The starting design is a 117-residue nanobody set against a YCII-related domain-containing protein from the Terrabacteria group.

Target sequence: MKYLLIMHMNPTVWESLTEEERNAIMSGHGPFMDAIRESGEFIGTTALADPSNSAVVRVRDGAPVVTDGPYLEAKEYLGGYYLVDVESRERALELAAMIPDAKVDGLGIEVRPVMFSAGTEM

Starting nanobody: EVQLVESGGGLVQPGRSLTLSCAASGFTISNIIMGWYRQAPGKQRELVAAIFLDYTDYADSVKGRFTISRDNAKNSIYLQMNSLRPEDTALYYCAALALFFGRPDYWGQGTQVTVSS

Nothing here is measured: the structures and binding effects are all computational predictions. Residues are numbered sequentially along each chain, without an antibody numbering scheme, and belong to the binder unless marked as the target's.

The first two binding loops, CDR1 and CDR2, lie along a helical stretch from target Met26 to Arg37. The third, CDR3, reaches toward the target's strands, placing Phe100 among target Met7, Ala47 and Tyr82, and Phe101 between target Trp14 and Tyr77. Asp54, Arg103 and Asp105 form salt bridges with target Arg37, Glu15 and Arg22, respectively. Each round modifies the best design so far, called the parent, and is judged against it.

Round 1 makes N31W+I32S, and the predicted interface is worse. Trp31 adds contact with target Gly30, but Ser32 only grazes target Met26 and Ser27, where isoleucine rested. Losing that nonpolar packing may be the cost, although the two replacements are not separated.

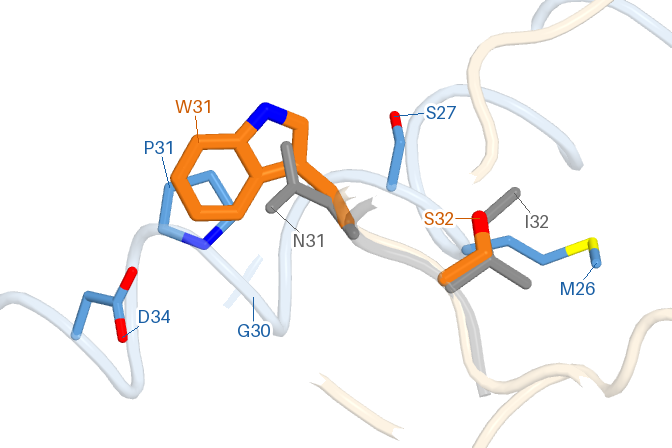
N31W+I32S is shown with old side chains in gray, new ones in orange, and target Met26, Ser27, Gly30, Pro31 and Asp34 in blue. In every panel, a dashed line is a polar contact in that particular model; the description keeps to bonds found in a majority of the models.

In round 2, the L99F variant is predicted to bind about as well as the parent. The larger CDR3 side chain stays against target His29 and trades target Ala47 for Tyr82, apparently an even exchange. The parent stays.

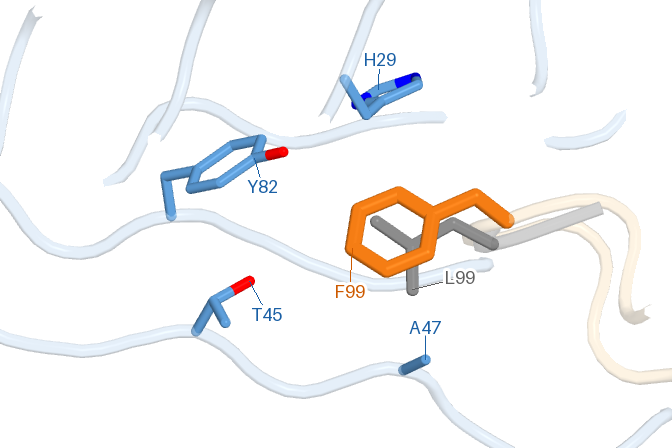
L99F is shown with target His29, Thr45, Ala47 and Tyr82.

With N31D in round 3, the modelled interaction is preserved. Aspartate sits against target Ser27 and Pro31 as asparagine did. Its charge comes close to target Asp34 without an evident penalty, but the replacement is not kept.

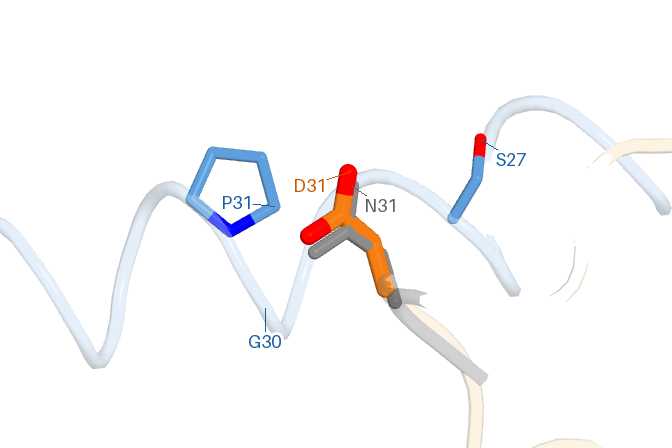
N31D is shown with target Ser27, Gly30 and Pro31.

Round 4, Y55F+D105A, makes the nanobody a stronger predicted binder. Phe55 still lies against target Met33 and Arg37 but cannot hydrogen-bond to the arginine. Ala105 keeps target Met26 while giving up the salt bridge to target Arg22 and both the hydrogen bond and packing with target Trp14. Polar contacts must repay the cost of shedding water, and perhaps some of these do not. Both replacements enter the parent.

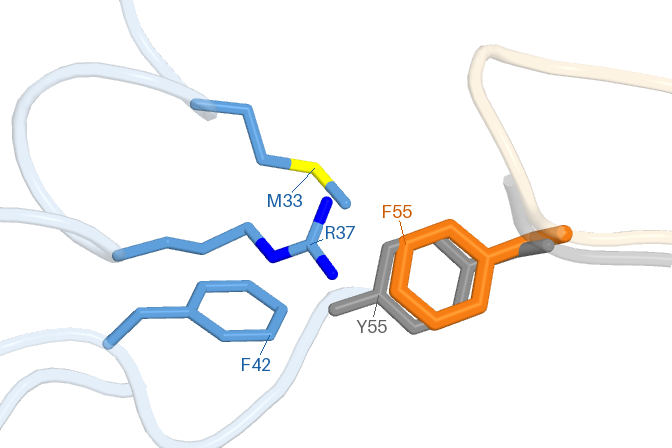
Y55F is shown with target Met33, Arg37 and Phe42.

As for L53I+F101R in round 5, computed binding is much like the parent's. Ile53 keeps leucine's contacts. Arg101 leaves target Pro11, retains target Met9 and Trp14, and adds salt bridges to target Glu15 and Asp50 and a further hydrogen bond to target Tyr77. These may offset the loss of the ring. Neither replacement is retained.

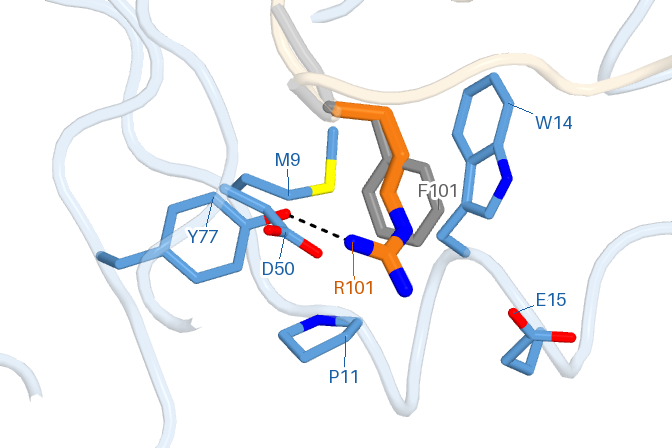
F101R is shown with target Met9, Pro11, Trp14, Glu15, Asp50 and Tyr77.

For F52L+L99I, round 6, the predicted interface is about as good as the parent's, which stays in place. Leu52 holds target Met33 but no longer reaches target His29 or Gly30, while Ile99 matches leucine's contacts. An aromatic ring therefore seems dispensable at position 52.

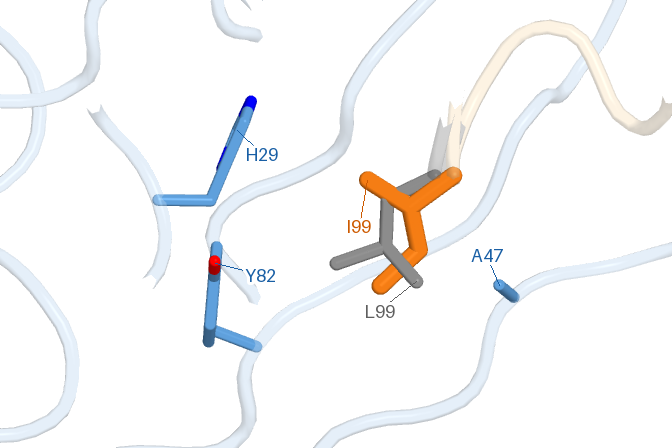
L99I is shown with target His29, Ala47 and Tyr82.

The F52A+L97P variant of round 7 is expected to bind far worse. Ala52 hardly reaches target Met33, the partner that leucine could still hold. Pro97 settles against target Met26, while Phe100 loses target Gly79 and Gly80. A gap at position 52, a CDR3 backbone constrained by proline, or both could be responsible.

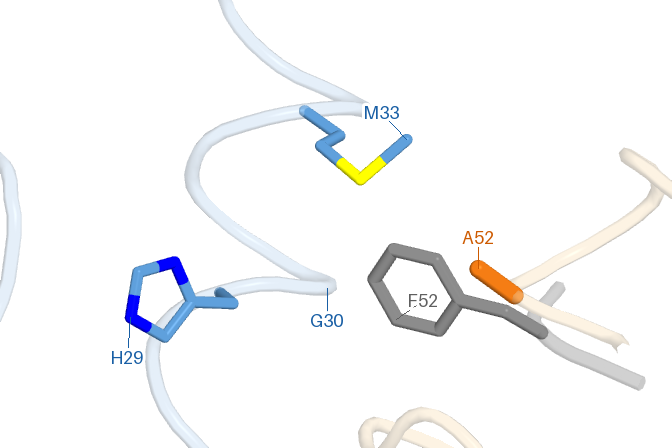
F52A is shown with target His29, Gly30 and Met33.

In round 8, with A96W+R103Y, the computed interaction is greatly weakened. Trp96 presses against target Asn23 and Met26, while Asn31 and Ile32 lose their respective contacts with target Ser27 and Met26. Tyr103 finds no stable partner, though the parent's arginine makes only glancing contact here. The bulky tryptophan may crowd CDR1, and removing a positive charge near target Glu15 and Asp50 may also hurt.

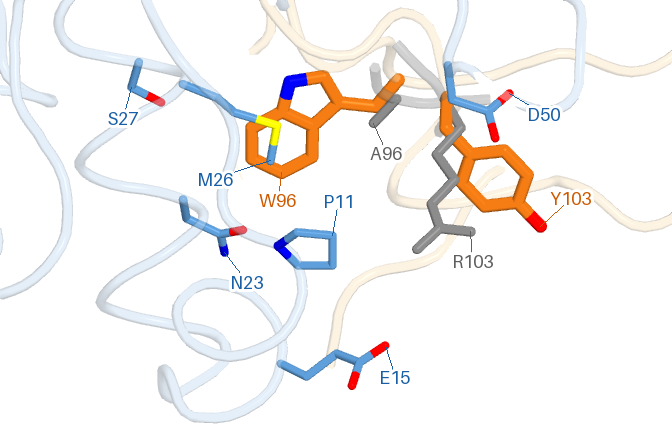
A96W+R103Y is shown with target Pro11, Glu15, Asn23, Met26, Ser27 and Asp50.

Round 9, F55Y, leaves predicted binding about level and is not adopted. Restoring the hydroxyl restores the hydrogen bond to target Arg37, to no clear benefit. This reversal separates the replacements of round 4 and points to D105A as the source of that gain.

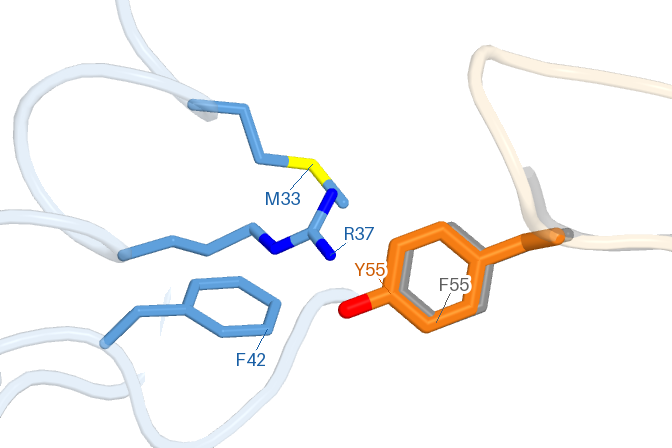
F55Y is shown with target Met33, Arg37 and Phe42.

With L97G+G102N in round 10, the nanobody is modelled to bind more loosely. Position 97 only brushes target Met26 either way. Asn102 meets target Leu48 and Ala49 and bonds to the former's backbone, but glycine's backbone hydrogen bond to target Asp50 disappears. That loss, or extra flexibility from Gly97, could unsettle the loop.

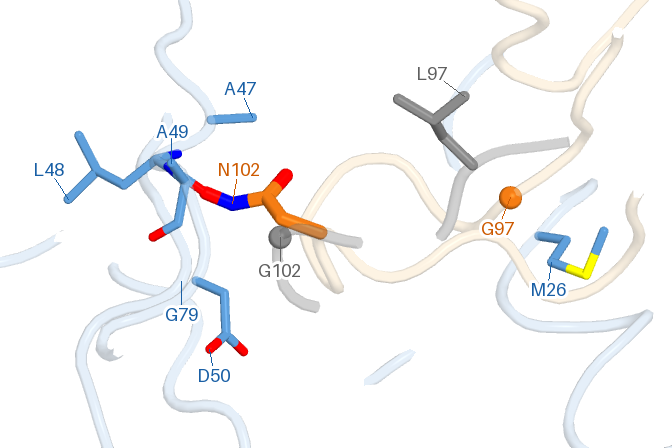
L97G+G102N is shown with target Met26, Leu48, Ala49 and Asp50.

For F101Y in round 11, the predicted interface is better. Tyrosine preserves the ring's packing against target Met9, Pro11 and Trp14, along with the backbone hydrogen bond to target Tyr77, and adds a hydrogen bond to target Glu15. Unlike arginine in round 5, it gains a polar partner without surrendering the ring, which plausibly explains the benefit. Tyr101 joins the parent.

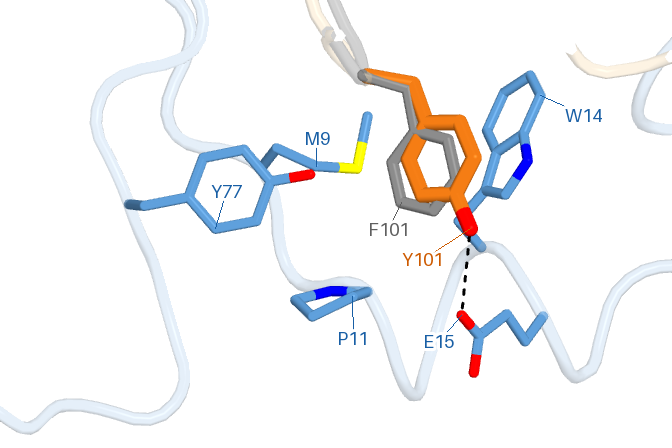
F101Y is shown with target Met9, Pro11, Trp14, Glu15 and Tyr77.

Round 12's I32F+R103G variant is predicted to bind far worse. Phe32 keeps isoleucine's partners and adds target Asn23, but Gly103 loses the packing and salt bridge that arginine makes with target Asp50 in this parent. Removing Arg103 again accompanies a large drop, although both times a bulky replacement elsewhere could share the blame.

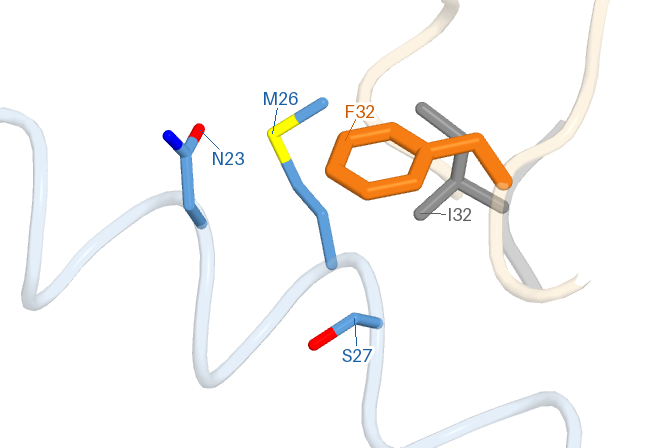
I32F is shown with target Asn23, Met26 and Ser27.

In the L53N+F100H variant of round 13, the modelled interaction is weakened. Asn53 exchanges contact with target Gly30 for a hydrogen bond to target Asp34. His100 bonds to target Asp101 and lies toward target Met9 and Trp14, leaving target His29, Ala47 and the strand from Gly79 to Tyr82. The new hydrogen bonds appear to be poor compensation for the lost packing.

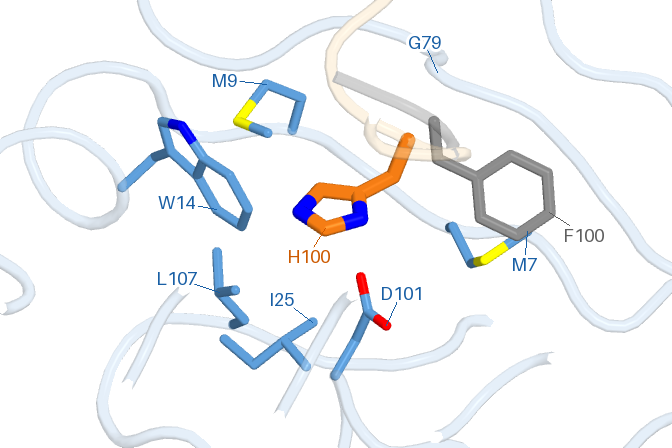
F100H is shown with target Met7, Met9, Trp14, Gly79 and Asp101.

Round 14, I32D+L97D, lowers the predicted affinity. Asp32 keeps target Met26 but loses target Ser27, and Asp97, like leucine, only skims that methionine. Both put a carboxylate near a nonpolar side chain, a setting likely to repay little of the cost of dehydrating it.

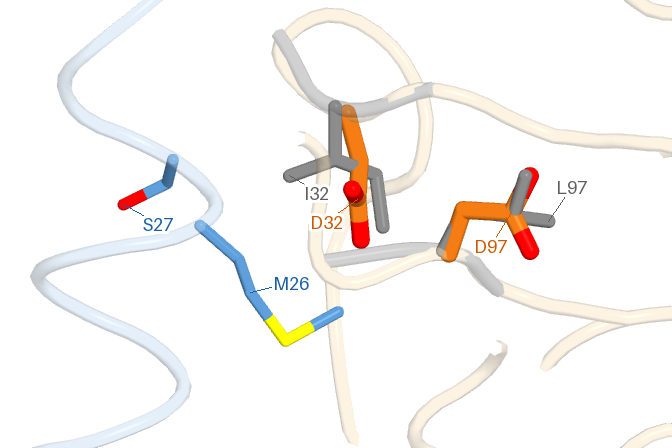
I32D+L97D is shown with target Met26 and Ser27.

As for D54Q+Y101R in round 15, the expected binding is looser. Gln54 reduces the salt bridge with target Arg37 to a hydrogen bond. Arg101 pairs with target Glu15 but loses target Pro11. Since arginine only matched phenylalanine in round 5 and tyrosine surpassed it, position 101 may explain part of the drop.

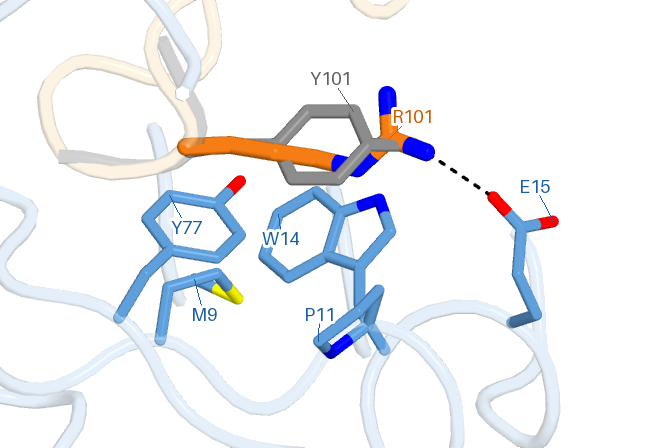
Y101R is shown with target Met9, Pro11, Trp14, Glu15 and Tyr77.

For G26L+L53H, round 16, the computed interface is worse. Gly26 only brushed target Asn23, and Leu26 makes no lasting contact. His53 bonds to the backbone of target Gly30 and meets target Asp34, but leaves target Met33. As in round 13, a polar residue at 53 accompanies a decline, again without being tested alone.

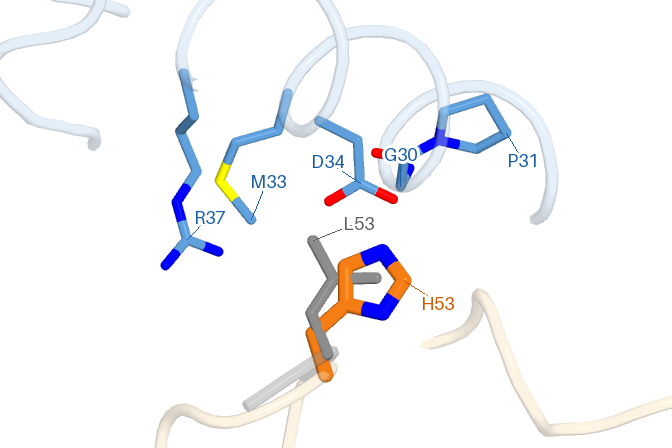
L53H is shown with target Gly30, Pro31, Met33, Asp34 and Arg37.

The A98G+L99F variant of round 17 is predicted to bind better. Gly98 retains only faint contact with target Trp14 and Met26, while Phe99 adds target Tyr82 and keeps both target His29 and Ala47. In round 2, L99F alone lost target Ala47 and brought no gain. Glycine may let the loop seat the ring more fully, but A98G is untested alone and the parent has also changed since then. Both replacements are carried forward.

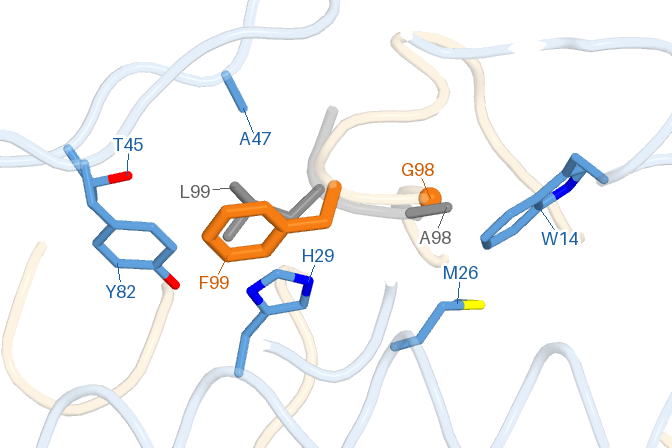
A98G+L99F is shown with target Trp14, Met26, His29, Ala47 and Tyr82.

With G98R+F100G in round 18, the predicted interaction is greatly weakened. Arg98 reaches target Met9, Trp14 and Met26 and forms a salt bridge with target Asp101. Gly100, however, loses the ring's broad packing against the strands, and the backbone hydrogen bonds from Tyr101 and Gly102 to target Tyr77 and Asp50 vanish. This suggests that Phe100 anchors the loop, though the arginine may also disturb it.

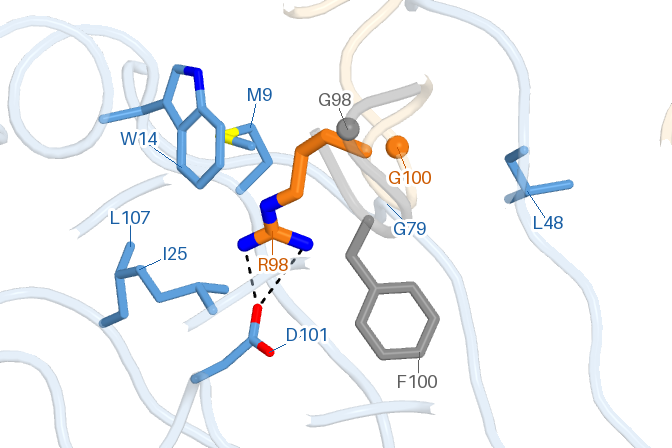
G98R+F100G is shown with target Met9, Trp14, Leu48, Gly79 and Asp101.

Round 19, N31G, leaves the predicted affinity about the same, and the parent stands. Packing against target Ser27, Gly30 and Pro31 gives way to a backbone hydrogen bond with target Gly30. Together with N31D, this suggests that asparagine is not specifically needed here.

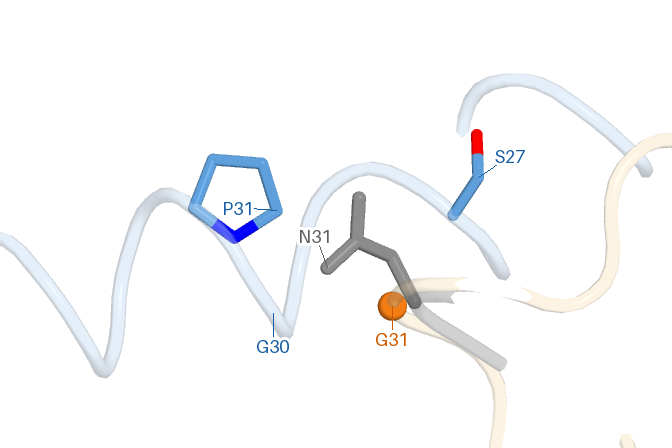
N31G is shown with target Ser27, Gly30 and Pro31.

The best design overall comes from round 17. It carries Y55F+A98G+L99F+F101Y+D105A and is predicted to bind far better than the start, with a confidently modelled interface.

Final sequence: EVQLVESGGGLVQPGRSLTLSCAASGFTISNIIMGWYRQAPGKQRELVAAIFLDFTDYADSVKGRFTISRDNAKNSIYLQMNSLRPEDTALYYCAALGFFYGRPAYWGQGTQVTVSS

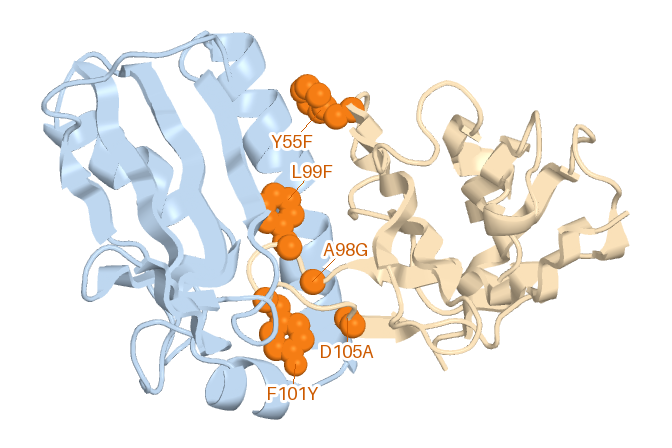
The final complex is shown with the target in pale blue, the binder in pale orange and side chains that differ from the start as orange spheres.

The predictions favor an aromatic CDR3 tip against this target. Phe99, alongside Gly98, covers target His29, Ala47 and Tyr82, and Phe100 spreads across the neighboring strands. Tyr101 combines packing against target Met9, Pro11 and Trp14 with a hydrogen bond to target Glu15. Keeping Gly102 and a positive Arg103 beside target Asp50 also looks favorable, although that evidence comes from paired replacements. At position 105, near target Met26, alanine is preferred to aspartate despite the lost salt bridge.

Along the target's helix, the predictions favor nonpolar side chains of adequate size: isoleucine at 32, phenylalanine or leucine at 52, and leucine or isoleucine at 53. Either phenylalanine or tyrosine serves at 55, Asp54 supplies a charged partner for target Arg37, and position 31 tolerates aspartate or glycine. The variants that fare poorly suggest avoiding a very small residue at 32, 52 or 100, bulk at 96, acidic groups beside target Met26, and hydrogen bonds gained at the expense of nonpolar packing.